# Side-chain swaps in a minibinder against a YdhG-like protein

A binder for the YdhG-like domain-containing protein from Microbacterium has to fit a chemically mixed site, where glycine-rich loops and neighbouring strands present backbone, aromatic rings, methionines and charged groups. Covering such a surface can bury nonpolar atoms, but it also takes water away from polar ones, which then need new partners.

Target sequence: MGTIDDYLTDLDAADRAVIDRVYAIATEEVPDAEQGKGYGMPALVLAGKPLLSVMRAKKHIGVYPFSPEAVAAVAGLLDGHPDISVDKGTIRFQPEHPLPEDAVRALVRARVAQIDAA

Starting binder, 93 residues: NEEKEEKKVEKKLKKILKKFIKALKKGLTIKEAAKKVKKEMKKLYEDNKDLLYDAIMNIAASGAFGVELLESYPSKAPIDEVVDEAFDFIFSH

Here is the predicted structure of the unmutated complex.
């Protein structure tokens, strides 16, 4: 029973589906990641460092790779997609317009590279 | 106006984190310092559910904790890990 699994159980079905999809892609990319916490949020953890958290915020789904560098690395892949926005440490999307799979993979790879270089 | 509310939450979070760091600079352990801000942090979360995550990540992403606040703190760990441990204590209890 994991921190992410517990979190997903409490979500509305639409939010659960889109969040679970992002975690599924990330886990496929990083099979060694485990469920844990980052800054109190349910998150994938790799080598003791938070890798990725995806959560329902008030008006969007928030994607938190714990790295402004990782967000910056994928910002160009998100240009032109409706209802997707970026901030320094956050990518935001709506369930109706989920993140592209290639953007999720690139985001996670960028954070993994950062974790590995530490 | 959601943007305005997020900025207010971020400002409140920074204020709470500054109290935490100040306690660390006075010699308190991470657990002791986290305990001093636990009630305020939980209230911030309860009052601002679903806005707090963005605020946490914006502050962490800025790197502001490490340069301004820990110069005198004899930490063996990066500020990100110190703050993460504090959050773990606050929201695990």
């Amino acid at each position: 029973m994991g921190t992410i699994d517990d979190y997903l159980t409490d979500l509305d079905a639409a939010d659960r589906a889109v969040i679970d999809r992002v975690y599924a892609i990330a886990t496929e990319e990083v099979p060694d990641a485990e469920q844990g916490k980052g800054y109190g949020m349910p998150a994938l953890v790799l080598a003791g460092k938070p890798l990725l958290s995806v959560m329902r915020a008030k008006k969007h789904i928030g994607v938190y790779p714990f790295s402004p560098e990782a967000v910056a690395a994928v910002a160009g892949l998100l240009d032109g997609h409706p209802d997707i926005s970026v901030d320094k440490g956050t990518i935001r999307f709506q369930p109706e317009h989920p993140l592209p799979e290639d953007a999720v993979r690139a985001l996670v790879r960028a954070r993994v590279a950062q974790i590995d270089a530490a | 106006n959601e943007e305005k509310e997020e900025k207010k939450v971020e400002k409140k979070l920074k204020k709470i984190l500054k109290k935490f760091i100040k306690a660390l600079k006075k010699g308190l352990t991470i657990k002791e310092a986290a305990k001093k801000v636990k009630k305020e942090m939980k209230k911030l979360y309860e009052d601002n559910k679903d806005l707090l995550y963005d605020a946490i990540m914006n502050i962490a992403a800025s790197g502001a904790f490490g340069v301004e606040l820990l110069e005198s703190y004899p930490s063996k760990a990066p500020i990100d890990e110190v703050v993460d441990e504090a959050f773990d204590f606050i929201f695990s209890h």

All structures were computed, and every change in binding described here was a prediction rather than a measurement. Each mutant carried swaps in the binder and was compared with the incumbent, the best design up to that point.

## 1. D54I/F87V

D54I/F87V was predicted to destabilize the complex. Binder D54, on helix 3, had hydrogen-bonded to target H60 and Y64 and formed a salt bridge with R92, while binder F87, on helix 5, lay against target Y39. Isoleucine cannot make those polar bonds and valine offers less surface, but the mutant could not be placed reliably, and either swap may have been responsible.

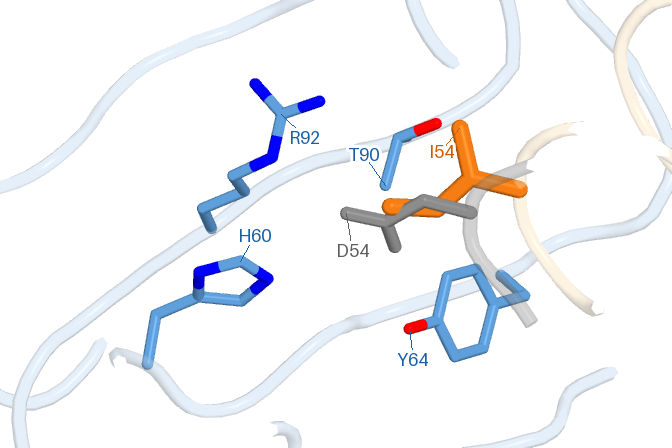
D54I near target H60, Y64, T90 and R92, with the old side chain gray, the new one orange and target residues blue. Here and below, any dashes link polar atoms that lie close in one sampled model; a bond that most other predictions lack is treated as absent in the text.

## 2. A61G/F87M

The prediction for A61G/F87M was a less stable complex. Binder A61 had rested against target P68 and K88. Glycine removed its methyl group and tends to loosen helices, while methionine replaced the ring beside target Y39 with a flexible chain. The binding geometry was uncertain, leaving both explanations open.

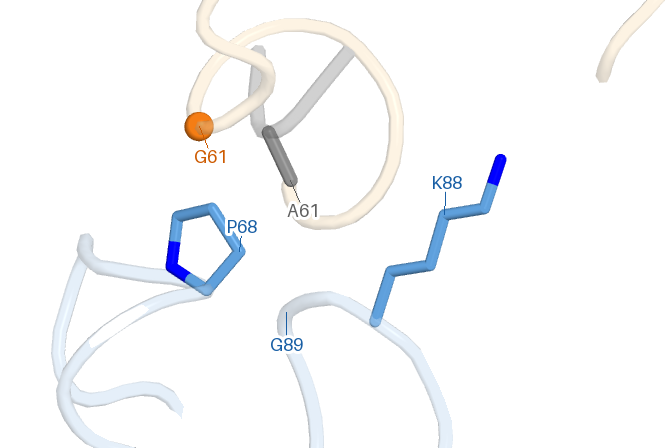
A61G beside target P68, K88 and G89.

## 3. F87Y

F87Y was predicted to destabilize the complex. Adding just a hydroxyl to the ring that met target Y39 left no dependable pose. The position may lack room or a partner for that polar group.

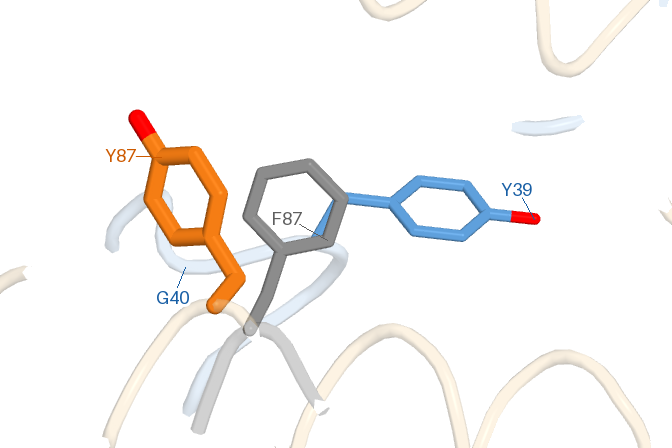
F87Y beside target Y39 and G40.

## 4. D84N

D84N was predicted to stabilize the complex and became the incumbent. Both residues, on helix 5, touched target Y39 and hydrogen-bonded to its backbone, while binder D50 lost contact with target A57. The contacts did not explain the gain, although a neutral amide may cost less to bury than a carboxylate.

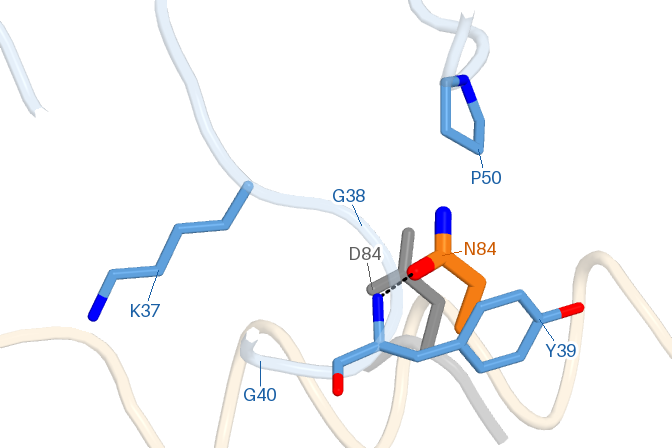
D84N with target K37, G38, Y39, G40 and P50.

## 5. A60V/D88N

With A60V/D88N, predicted stability rose, and both swaps were kept. Neither original residue had held a lasting contact. Binder V60 now reached target Y39, while binder N88 lay against target K37 and hydrogen-bonded to the backbone of K37, Y39 and G40. These additions plausibly outweighed helix 3 contacts lost with target K58 and M41, though their shares could not be separated.

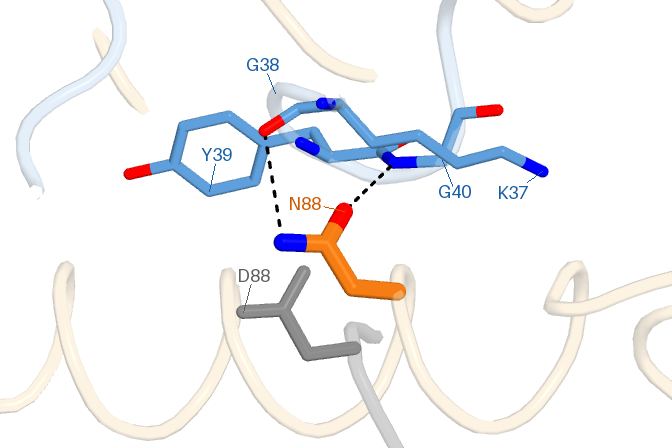
D88N beside target K37, G38, Y39 and G40.

## 6. E6R

E6R gave a predicted stabilization and was carried forward. Binder E6, on helix 1, had formed a salt bridge with target R92 at the start but had no persistent contact in the incumbent. The arginine placed a like charge near R92, and binder D50 and Y53 lost contact with target K58 and M55, respectively. None of this accounted for the improvement.

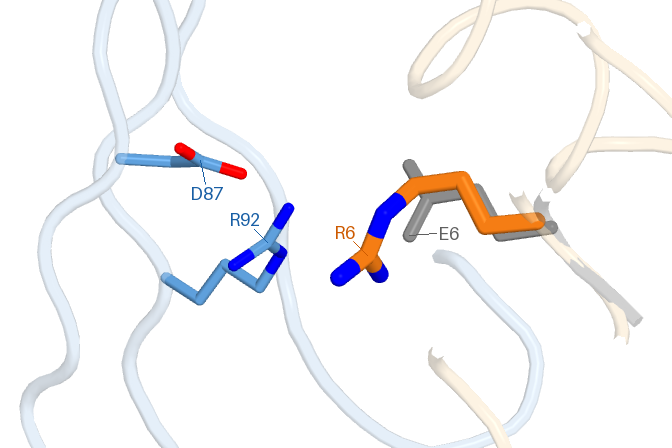
E6R near target D87 and R92.

## 7. D54N/N84T

D54N/N84T was predicted to destabilize the complex severely. Binder position 54 exchanged its bonds to target R92 and Y64 for a hydrogen bond to T90, and binder T84 only grazed target Y39 and P50. The binder shifted, gaining contacts with target Y39 and G40 through other residues but pulling M57 off target Y64 and V60 off Y39. Losing the salt bridge and the backbone bond at 84 together probably unseated it.

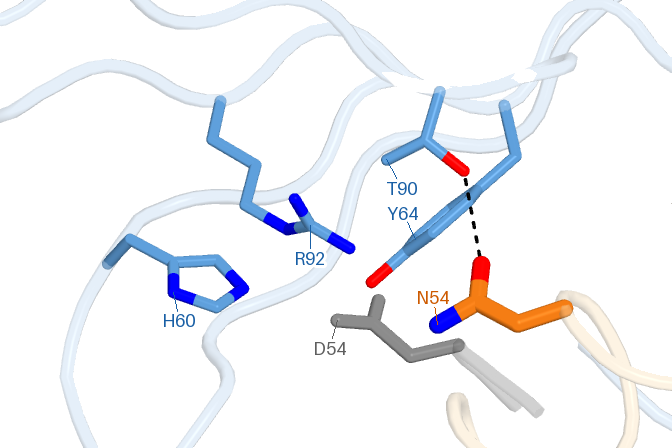
D54N among target H60, Y64, T90 and R92.

## 8. Y53F/V83L

A large stabilization was predicted for Y53F/V83L, which became the incumbent. Binder Y53 had touched target M41, and phenylalanine reached G40 as well. Binder L83, like valine, lay against target Y39. Elsewhere, binder E2 engaged target K59 and H60, and binder A61 met target K88. Shedding a hydroxyl and lengthening an aliphatic side chain may have improved the nonpolar fit, but neither swap was tested alone.

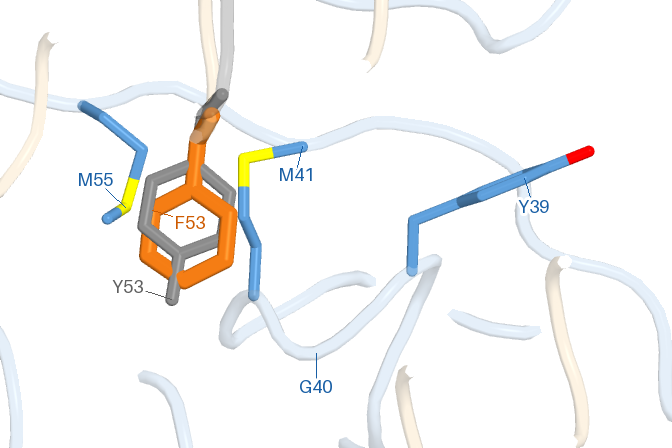
Y53F with target Y39, G40, M41 and M55.

## 9. K4E/I21V

K4E/I21V left predicted stability essentially unchanged and was not retained. These helix 1 positions made no sustained contact with the target before or after, consistent with their tolerating a charge reversal and a smaller side chain.

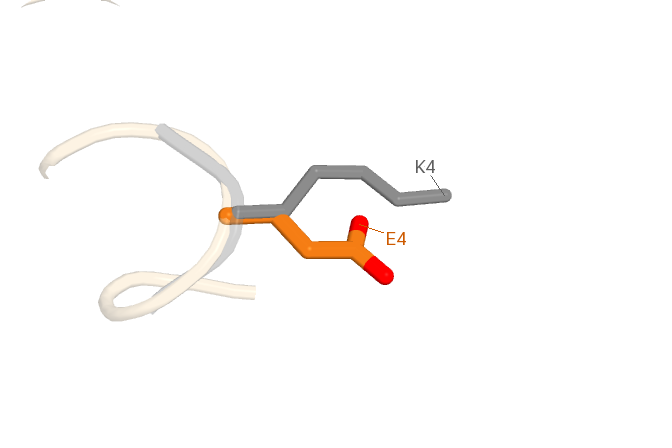
K4E, with no target residue close enough to draw.

## 10. I56L

I56L was predicted to be roughly neutral, so isoleucine stayed. Both isomers packed against target Y39 from helix 3, suggesting that this contact was insensitive to where the side chain branched.

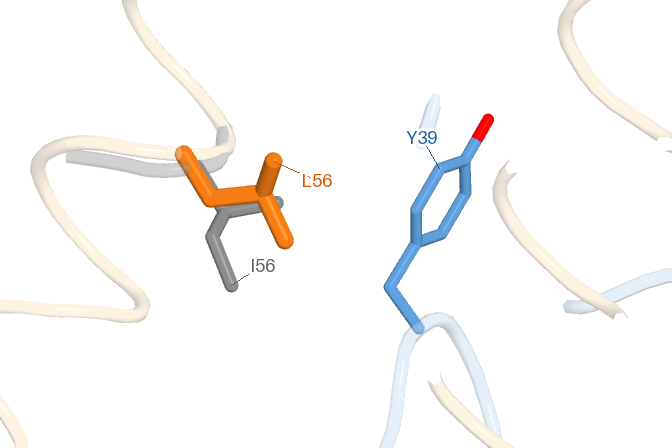
I56L beside target Y39.

## 11. I30V/I59V

For I30V/I59V, the predicted complex was about as stable as before, and the incumbent stood. The swaps trimmed side chains on helices 2 and 3 that had no regular contact with the target in either form.

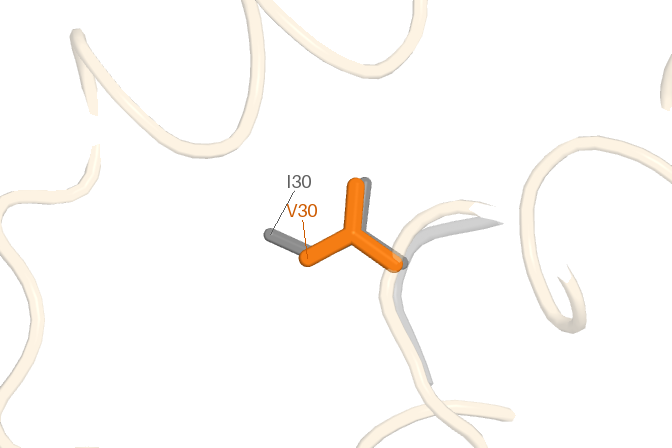
I30V, with no target residue within drawing range.

## 12. V60A/N88S

A large predicted destabilization followed V60A/N88S. Binder A60 still touched target Y39, but S88 only brushed target G38, Y39 and G40. Binder F91 lost its hold on target K37 and G40, and binder N84 left target P50. Serine was probably too short to replace the amide's backbone bonds, and new contacts with target D87 and R92 did not compensate. The smaller residue at 60 may also have contributed.

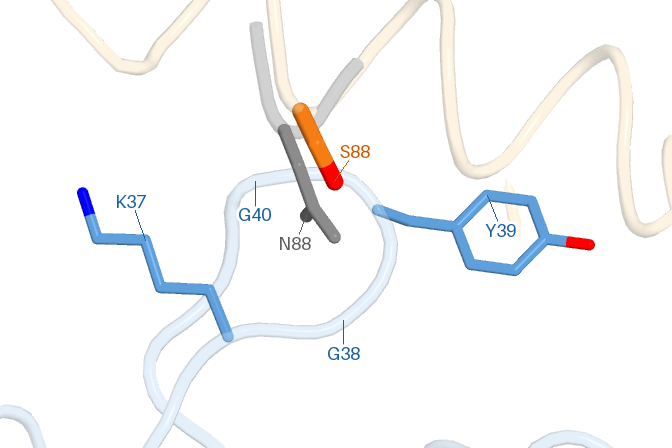
N88S beside target K37, G38, Y39 and G40.

## 13. D80E

D80E made no appreciable difference to predicted stability and was not adopted. This helix 5 residue hydrogen-bonded to target Y39 through its own backbone, a bond that survived the longer side chain.

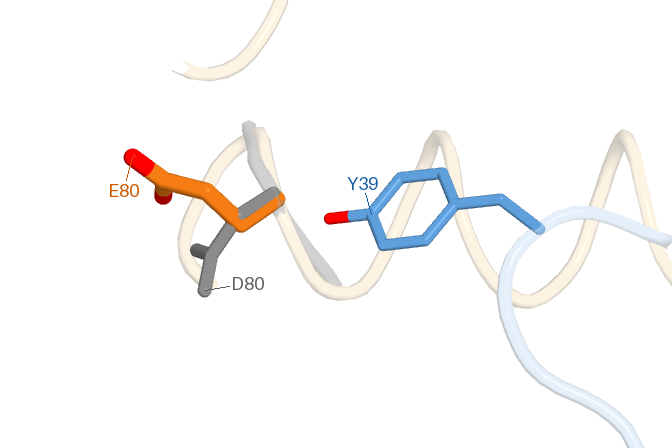
D80E near target Y39.

## 14. V60H/N88D

V60H/N88D was predicted to destabilize the complex. Binder H60 touched target F66 as well as Y39, but binder L83 and N84 lost contact with target Y39 and P50, respectively. Binder D88 kept the backbone bonds to target Y39 and G40 but not K37, perhaps because aspartate lacks asparagine's hydrogen-bond donor. The bulk of histidine could also have mattered.

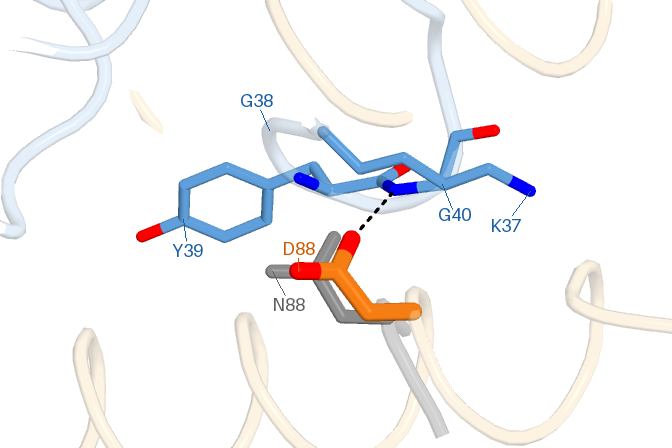
N88D with target K37, G38, Y39 and G40.

## 15. E2Y

Predicted stability held about level with E2Y, and glutamate was kept. Binder E2 had touched target K59 and hydrogen-bonded to target H60, whereas tyrosine simply lay against that histidine. Ring packing may have offset the lost contacts.

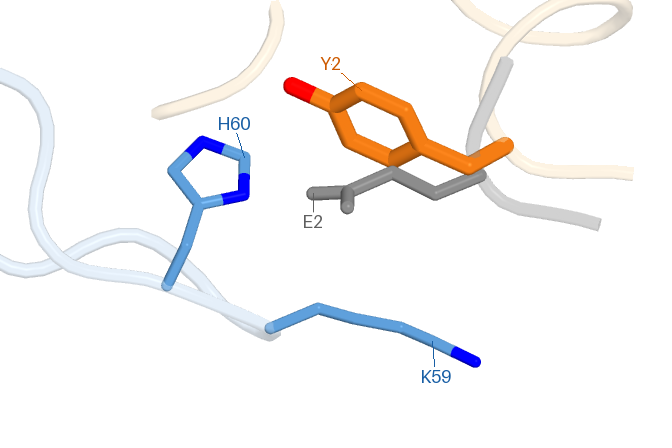
E2Y beside target K59 and H60.

## 16. D50L/L83I

D50L/L83I lowered the predicted stability of the complex. Binder L50 added target M55 to the existing contact with A57, and binder I83 still met target Y39. However, binder E2 lost its bond to target H60, and binder N84 slipped off target P50. Either swap may have disturbed the fit despite the added nonpolar contact.

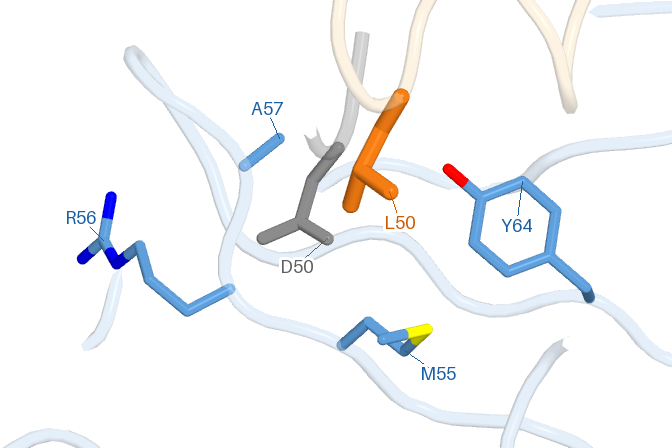
D50L near target M55, R56, A57 and Y64.

## 17. E2G/N88T

E2G/N88T was predicted to destabilize the complex. Binder G2 gave up the contacts with target K59 and H60. Binder T88 still bonded to the backbone of target Y39 and G40 but no longer reached K37. As in mutant 12, binder F91 and N84 lost contacts with the target while others formed with target D87 and R92. This resemblance implicated position 88, without clearing the glycine.

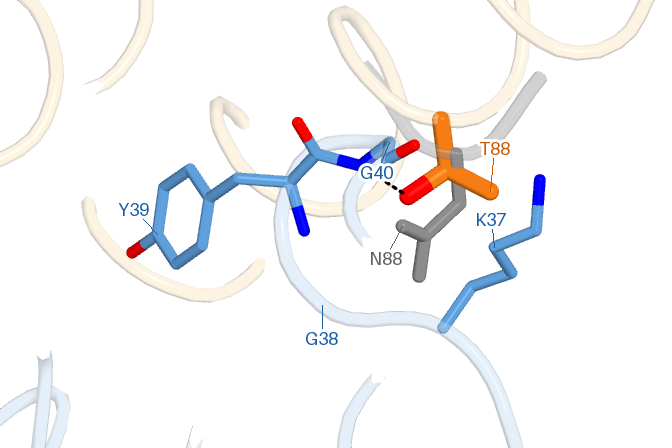
N88T beside target K37, G38, Y39 and G40.

## What the target favors

The best design was mutant 8, which carried E6R/Y53F/A60V/V83L/D84N/D88N. It had a confidently modelled interface and was predicted to form a far more stable complex than the starting binder.

Final sequence: NEEKERKKVEKKLKKILKKFIKALKKGLTIKEAAKKVKKEMKKLYEDNKDLLFDAIMNIVASGAFGVELLESYPSKAPIDEVLNEAFNFIFSH

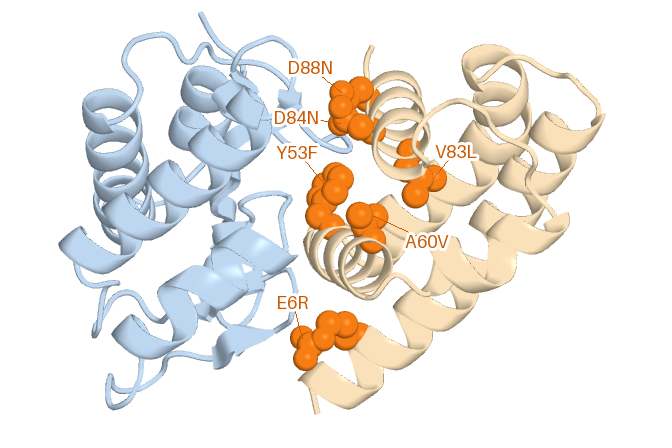
The final complex, with the target pale blue, the binder pale orange and side chains that differ from the start as orange spheres.

The predictions favored surrounding target Y39 with nonpolar side chains: binder I56 or L56, M57, V60, L83 and F87. Binder F53 covered target G40 and M41, and M57 also reached M41, Y64 and F66. Asparagine was preferred at binder positions 84 and 88, where it bonded to the backbone of the target's K37–G40 loop, with binder F91 alongside. Across the site, binder D54 paired with target R92, and the small A61 fitted against target P68 and K88. Arginine was favored over glutamate at binder position 6 for reasons that remained unclear.

The predictions argued against tyrosine at binder position 87 and aspartate at 84. They also disfavored mutants that removed the charge at 54, replaced the amide at 88 or exchanged valine at 60, although those swaps were always made in pairs and their separate costs remained uncertain.